Substitutions in a nanobody against Acetobacteraceae thymidine kinase

The target is thymidine kinase from Acetobacteraceae: MTGKERRGELVLITGPMFAGKSAALIAQAAAHGPDALVLKPAFDTRDGAAVIASRDRTRVEALAVADWPDAAAGRTVLVIDEVQFMVPPHYAGDIVADIGRAVAAGARVTVGGLDTDYLRRPFDTITRLSACADRHLVLRARCHICEQLAMWTAKKTETGKRLELGDDDLYEARCEEHWTEPAR

Starting nanobody, numbered sequentially along the chain: EVQLVESGGGLVQAGGSLRLFCAASGFDFSDYIMAWLRQAPGKRREWVADIAGDGSTNYADSVKDRFTISRDNAKNTVSLQMNSLKPEDTAIYFCARAFPVEVRKGSRSDPVADYWGQGTQVTVSS

Computed backbone of the complex, before any changes:
Amino acid sequence: MTGKERRGELVLITGPMFAGKSAALIAQAAAHGPDALVLKPAFDTRDGAAVIASRDRTRVEALAVADWPDAAAGRTVLVIDEVQFMVPPHYAGDIVADIGRAVAAGARVTVGGLDTDYLRRPFDTITRLSACADRHLVLRARCHICEQLAMWTAKKTETGKRLELGDDDLYEARCEEHWTEPAR
Amino acid sequence: EVQLVESGGGLVQAGGSLRLFCAASGFDFSDYIMAWLRQAPGKRREWVADIAGDGSTNYADSVKDRFTISRDNAKNTVSLQMNSLKPEDTAIYFCARAFPVEVRKGSRSDPVADYWGQGTQVTVSS
């Protein structure tokens, strides 16, 4: 028989690439110090296997995962970056269900990810998380062309891959006026 | 390089007042929400107040009607006037830079901060 049970909290932070999501997650982890466990998808090797980095080169250690790690058991503060990558075949199981179990067990979970892909299609993982999040914060970037607020990720060159690692070499942030399909 | 430098902290008796200052450099100041955060010993950092480039303000319930945030976009400064101080206000106070954020779900918009300074100590004696 369980005694008193306190549900944690799920905070979802979304937006296009270059909107500051990783910086916000780094700040959240730093505010909690060693109590925070930081997760990233093992698929995402852009900053090195065990790091989340912001554009301003602030870094925190992160556990690269392909399934829900044993280290997350009993943790009260979790920070998860790039959650849109945590889908098959790159992640075993269901990350949304894993997060939900952690929140039900009392964890404060802050999750960052892209709301749409480079063709402006929603990521299902984000849609599912937004349905159960207690808070959903949407960040904007600056348009690469005009510096106005940008809501879209644009891919410079079509490669046929929906999930493809890259940075400013492959992607840009674009506003509604300047978003385009990738060049062939 | 982004720099935020806080000043104006100190020791004050309960019921007293202090004014904190933050000098900002290395970014286009008027484009950002500026905020004050605080951290008491052994506690997590918490939001106190913020001010948008257009002067719109928000306050945590615990400081509402006692604290006033203001900014000077020409001088790249933010200040926090703290009145009716209580021992519970004892903390290191940090000036923070934040992104504009749209709140899609939730009851209140806390800013999403990406930089903060080294902080200035405020100690309120009983």

Every structure described here, and every gain, loss or tie, is estimated by computation rather than measured.

1. Changing binder Arg104 to Tyr, in the CDR3 loop, weakens the modelled interaction. In the starting design, the arginine lies against target His136 and Val138 and forms a backbone hydrogen bond with His136, although its charge is close to that of target Arg140. With tyrosine, no reliable complex is predicted. Removing a possible repulsion is not enough here, perhaps because a rigid ring fits poorly against this strand.

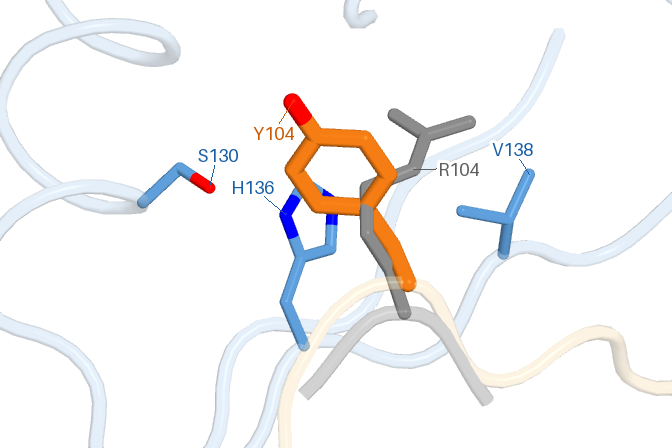
Arg104 to Tyr beside target Ser130, His136 and Val138, with the old side chain in gray, the new one in orange and target residues in blue. Dashes in these pictures mark polar contacts in a single prediction; the text goes by what most predictions agree on, which may be fewer bonds.

2. The candidate with Phe99 to Trp, also in CDR3, underperforms the starting design in silico. Phenylalanine rests on target Gly20, where the lack of a side chain lets a ring approach the loop backbone. The tryptophan variant cannot be placed with confidence, which suggests that its fused rings need more room than the site offers.

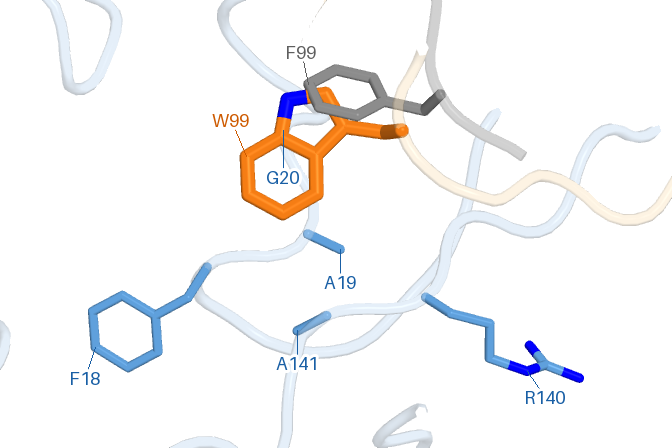
Phe99 to Trp, with target Phe18, Ala19, Gly20 and Arg140.

3. With binder Lys105 to Ser, the modelled interaction gets weaker. Lysine donates hydrogen bonds to the backbone of target Ser130, Ala131 and Ala133, lies along Ala133 and His136, and pairs its own backbone with His136. Carbonyl oxygens at the end of a helix are good partners for an ammonium group. Serine is probably too short to reach them, and the candidate has no well-defined binding mode.

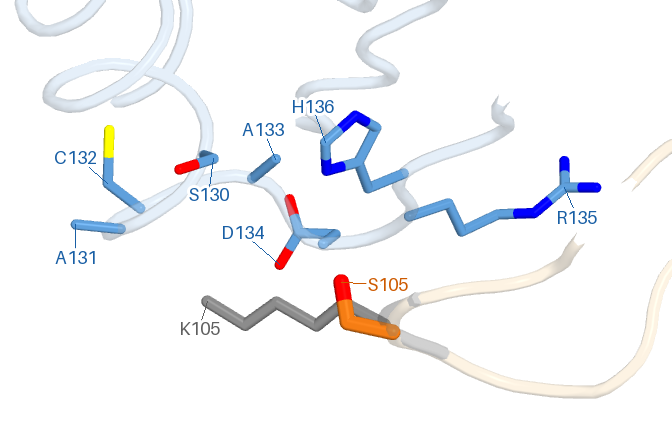
Lys105 to Ser, with the target segment from Ser130 to His136.

4. Substituting Ala113 to Arg in CDR3 gives a candidate that underperforms in silico. Alanine only grazes Ala23 and Ala27 on a target helix, and with arginine the predicted placement becomes uncertain. Those small nonpolar residues presumably offer little to a long, charged side chain. The starting design remains the current lead.

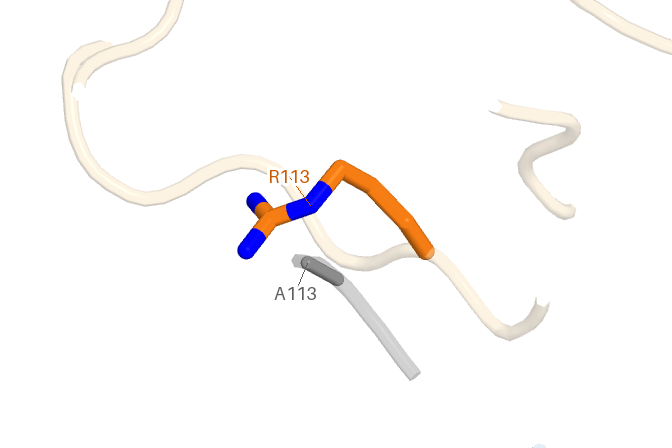
Ala113 to Arg, with no target residue near enough to be drawn.

5. Binder Pro111 to Ala makes the modelled interaction far stronger. Proline has no persistent contact with the target, whereas alanine lightly brushes target Ile13, Ala24, Gln28 and Thr110. Elsewhere, binder framework residue Arg44 gains a salt bridge with target Glu9 and contact with target Arg108, and binder Phe99 reaches target Ala24. The alanine's own contacts seem too light for so large an effect, so releasing proline's backbone constraint may let CDR3 settle more favorably. This candidate becomes the current lead.

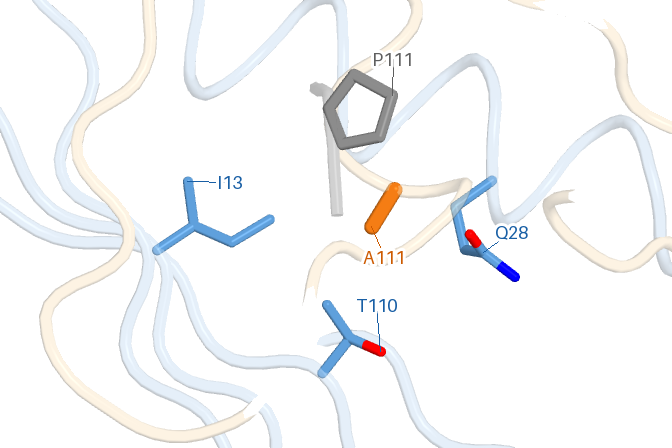
Pro111 to Ala, with the old binder laid onto the new pose near target Ile13, Gln28 and Thr110.

6. The candidate carrying Ser109 to Lys in CDR3 underperforms the current lead by a wide margin in silico. Serine sits just within reach of target Arg108, Arg135 and Leu137, while the lysine variant yields no dependable complex. A longer, positive side chain beside these arginines is likely to suffer repulsion, crowding or both.

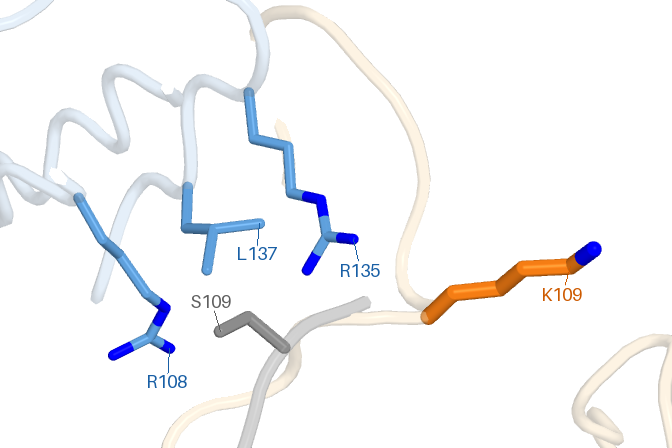
Ser109 to Lys, with the variant laid onto the earlier design's pose near target Arg108, Arg135 and Leu137.

7. Changing binder Arg104 to Val strengthens the modelled interaction. Valine keeps the backbone hydrogen bond to target His136 and the packing against His136 and Val138, while binder Tyr115 regains a hydrogen bond to target Asp56 seen in the starting design. The unchanged local contacts leave the cause open. A compact, β-branched residue favors an extended backbone and may suit strand pairing better than arginine or tyrosine, although tyrosine was tried with Pro111 still in the binder. Val104 joins Ala111 in the current lead.

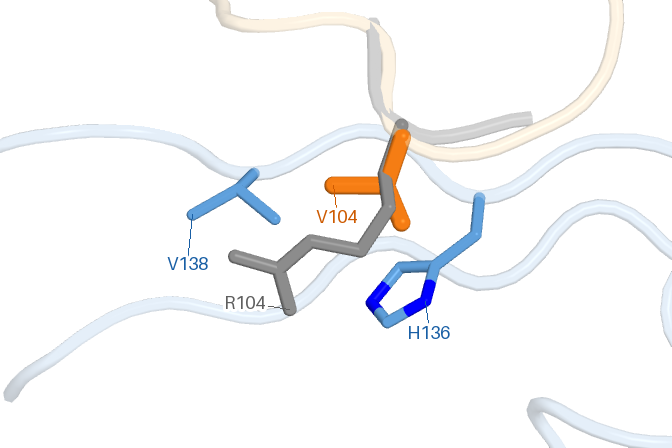
Arg104 to Val, with target His136 and Val138.

8. A weaker modelled interaction follows from binder Ala113 to Val. Alanine skims target Ala24 and Ala27, and valine skims only Ala27. The neighbors lose more, as binder Asp114 comes away from target Ala23, and binder Trp116 from target Ala27 and Ala31. Together with the arginine result, this suggests that position 113 must stay small for the end of CDR3 to lie against the helix.

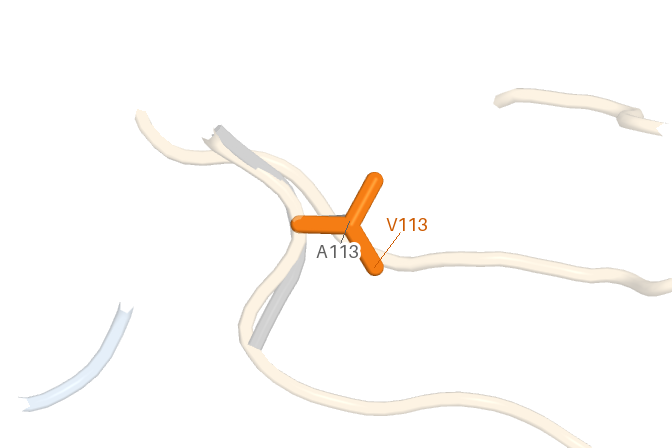
Ala113 to Val, with no target residue within drawing range.

9. Binder Phe99 to Trp, now in the presence of Ala111 and Val104, leaves the modelled interaction much weaker. Phenylalanine in the current lead contacts target Gly20, Ala23, Ala24 and Leu139, and tryptophan keeps all but Ala24. Hydrogen bonds from the binder's Asp110 backbone to target Gln28 and from binder Tyr115 to target Asp56 disappear, as does the contact of binder Asp114 with target Ala23. The larger ring system appears to fit only by displacing other parts of the loop.

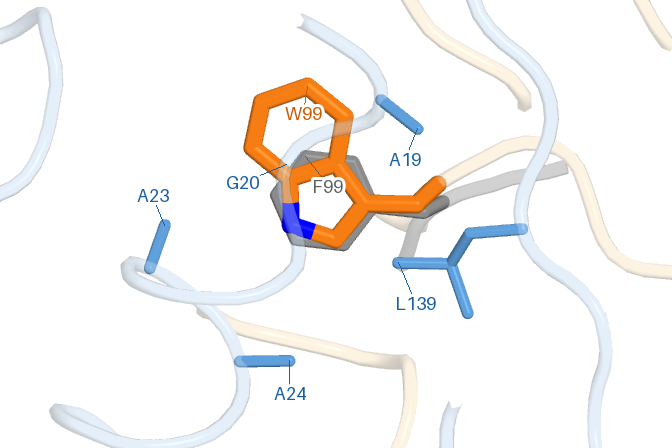
Phe99 to Trp, with target Ala19, Gly20, Ala23, Ala24 and Leu139.

10. With Val103 to Ile in CDR3, the candidate underperforms severely in silico. Both side chains lean on target Leu137. However, binder Arg108 loses its backbone hydrogen bond to target Arg135, binder Ala111 leaves target Gln28, and binder Tyr115 no longer bonds to target Asp56. A single added methylene may be enough to shift a closely fitted loop.

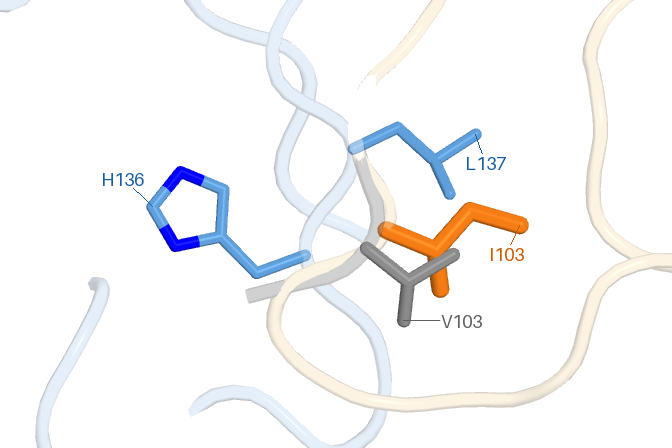
Val103 to Ile, with target His136 and Leu137.

11. Binder Asp114 to Tyr weakens the modelled interaction. Either residue rests against target Ala23, but in the tyrosine candidate binder Val112 parts from target Leu137 and Leu139. The ring finds no new partner, and the lost hydrophobic packing nearby plausibly accounts for the decline.

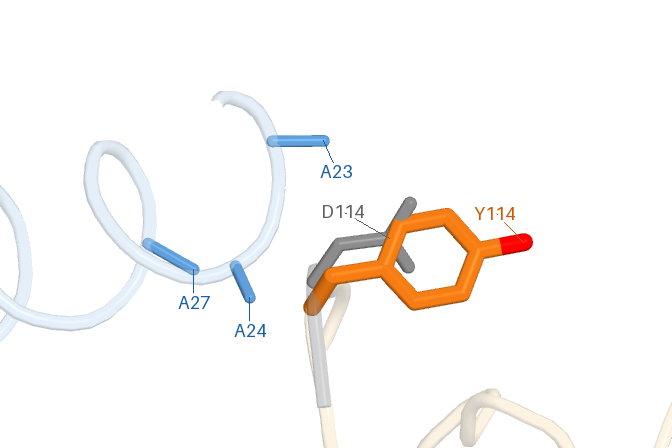
Asp114 to Tyr, with target Ala23, Ala24 and Ala27.

12. After binder Val103 to Ser, the modelled interaction is far weaker. Valine offers a nonpolar surface to target Leu137, and with the smaller, polar serine no convincing pose emerges. Since isoleucine also fares badly, the position seems to need both hydrophobic character and a size close to that of valine.

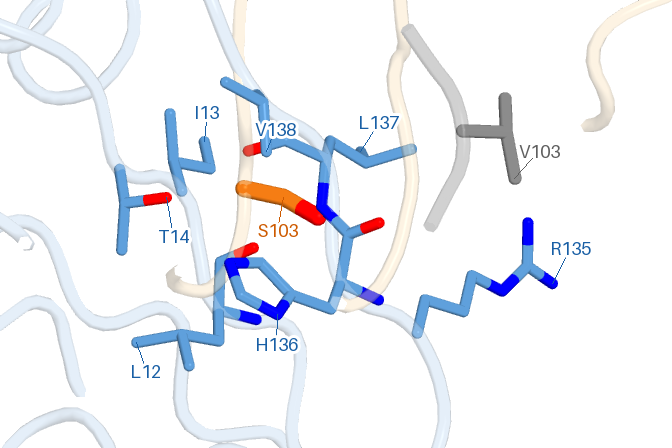
Val103 to Ser, with the variant laid onto the earlier design's pose near target Leu12 to Thr14 and Arg135 to Val138.

13. The candidate with Val101 to Tyr in CDR3 outperforms the current lead in silico. Like valine, tyrosine lies on target Leu137 and Leu139. Nearby, binder Phe99 gains target Ala19 while giving up Ala23, Ala24 and Leu139. The broad aromatic face may cover the leucines more fully, though the contacts alone do not explain the gain. Tyr101 is carried forward with Val104 and Ala111.

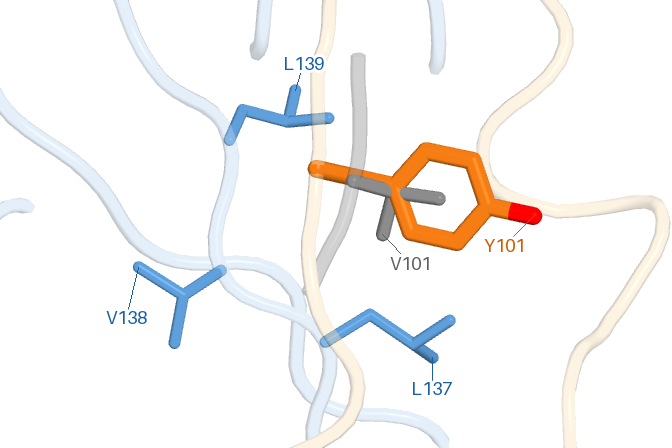
Val101 to Tyr, with target Leu137, Val138 and Leu139.

14. Substituting Tyr115 to Trp at the end of CDR3 leaves the modelled interaction essentially unchanged. In the current lead the tyrosine no longer holds a steady target contact, and tryptophan only flanks target Thr58. So marginal a contact probably adds little, and tyrosine stays.

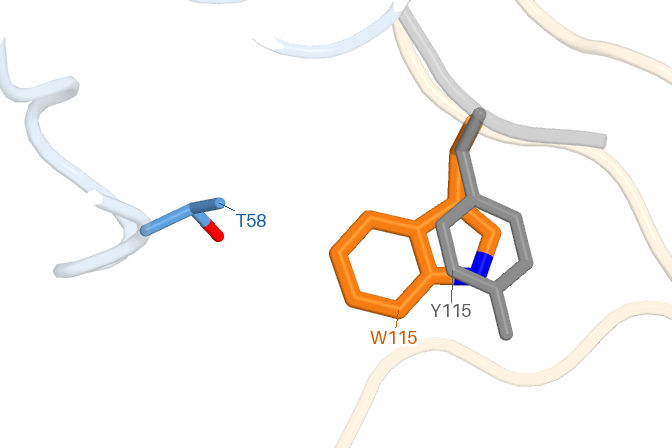
Tyr115 to Trp, with target Thr58.

15. Binder Phe99 to Tyr performs about as well as the current lead in silico. Both rings lie against target Ala19 and Gly20, and the hydroxyl adds no hydrogen bond to the target. The site appears to accept a single six-membered ring more readily than the indole tried in earlier backgrounds. Phenylalanine is retained.

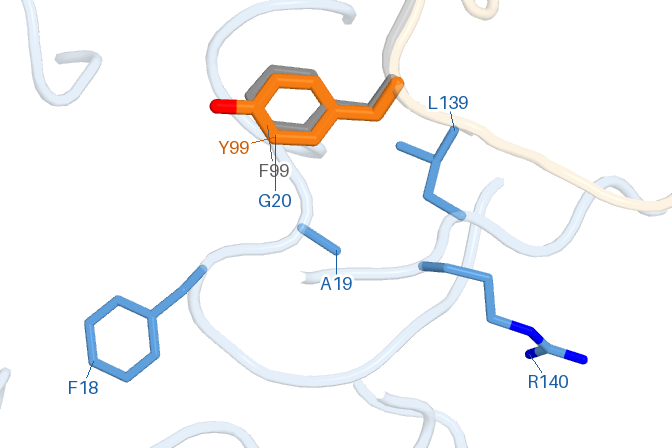
Phe99 to Tyr, with target Phe18, Ala19, Gly20, Leu139 and Arg140.

16. Changing Asp31 to Ser in CDR1 makes little difference to the modelled interaction. Aspartate forms a salt bridge with target Arg142, which serine scarcely reaches, while binder Asp110 gains a hydrogen bond to target Gln28. The new bond may offset the loss, or the salt bridge may contribute little, as is common for pairs exposed to water. The substitution is not kept.

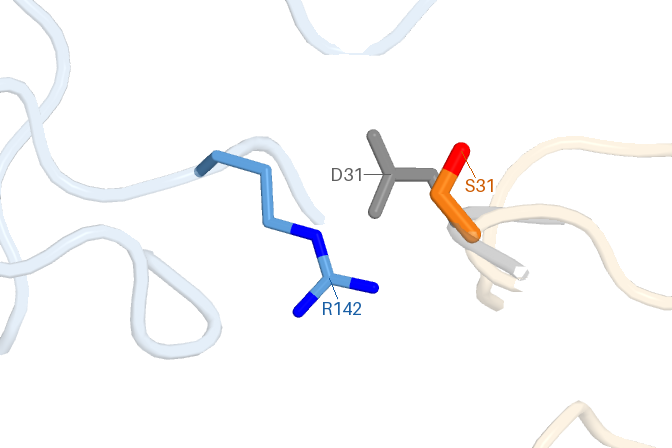
Asp31 to Ser, with target Arg142.

The best design overall is candidate 13, which combines Pro111 to Ala, Arg104 to Val and Val101 to Tyr. It far outperforms the starting nanobody in silico, and its interface is predicted with confidence.

Final sequence: EVQLVESGGGLVQAGGSLRLFCAASGFDFSDYIMAWLRQAPGKRREWVADIAGDGSTNYADSVKDRFTISRDNAKNTVSLQMNSLKPEDTAIYFCARAFPYEVVKGSRSDAVADYWGQGTQVTVSS

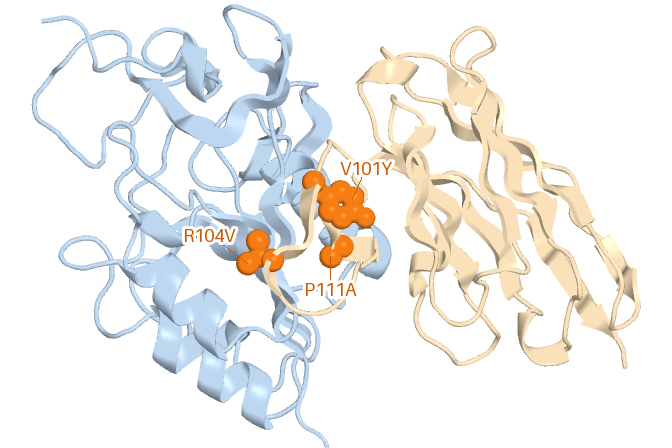
The final complex, with the target in pale blue, the binder in pale orange and the side chains that differ from the start as orange spheres.

Against this target, the predictions favor a CDR3 that runs along the segment from target His136 to Arg140, held by backbone hydrogen bonds from binder Pro100, Glu102, Val104 and Lys105. The preferred binder side chains are tyrosine at 101 over target Leu137 and Leu139, valine at 104, and lysine at 105 to reach the backbone of target Ser130, Ala131 and Ala133. Valine is also preferred at binder position 103, although it is not among the final design's main contacts. Phenylalanine or tyrosine serves at 99, and alanine is much better than proline at 111.

Binder Glu102 pairs with target Arg140, binder Val112 covers the same leucines as Tyr101, and framework Trp116 lies on target Ala27 and Ala31, but alternatives at these positions are untested. Binder positions 31 and 115 tolerate the substitutions tried. The predictions disfavor tryptophan at binder position 99, isoleucine or serine at 103, tyrosine at 104 or 114, serine at 105, lysine at 109 beside the target's arginines, and added bulk at 113.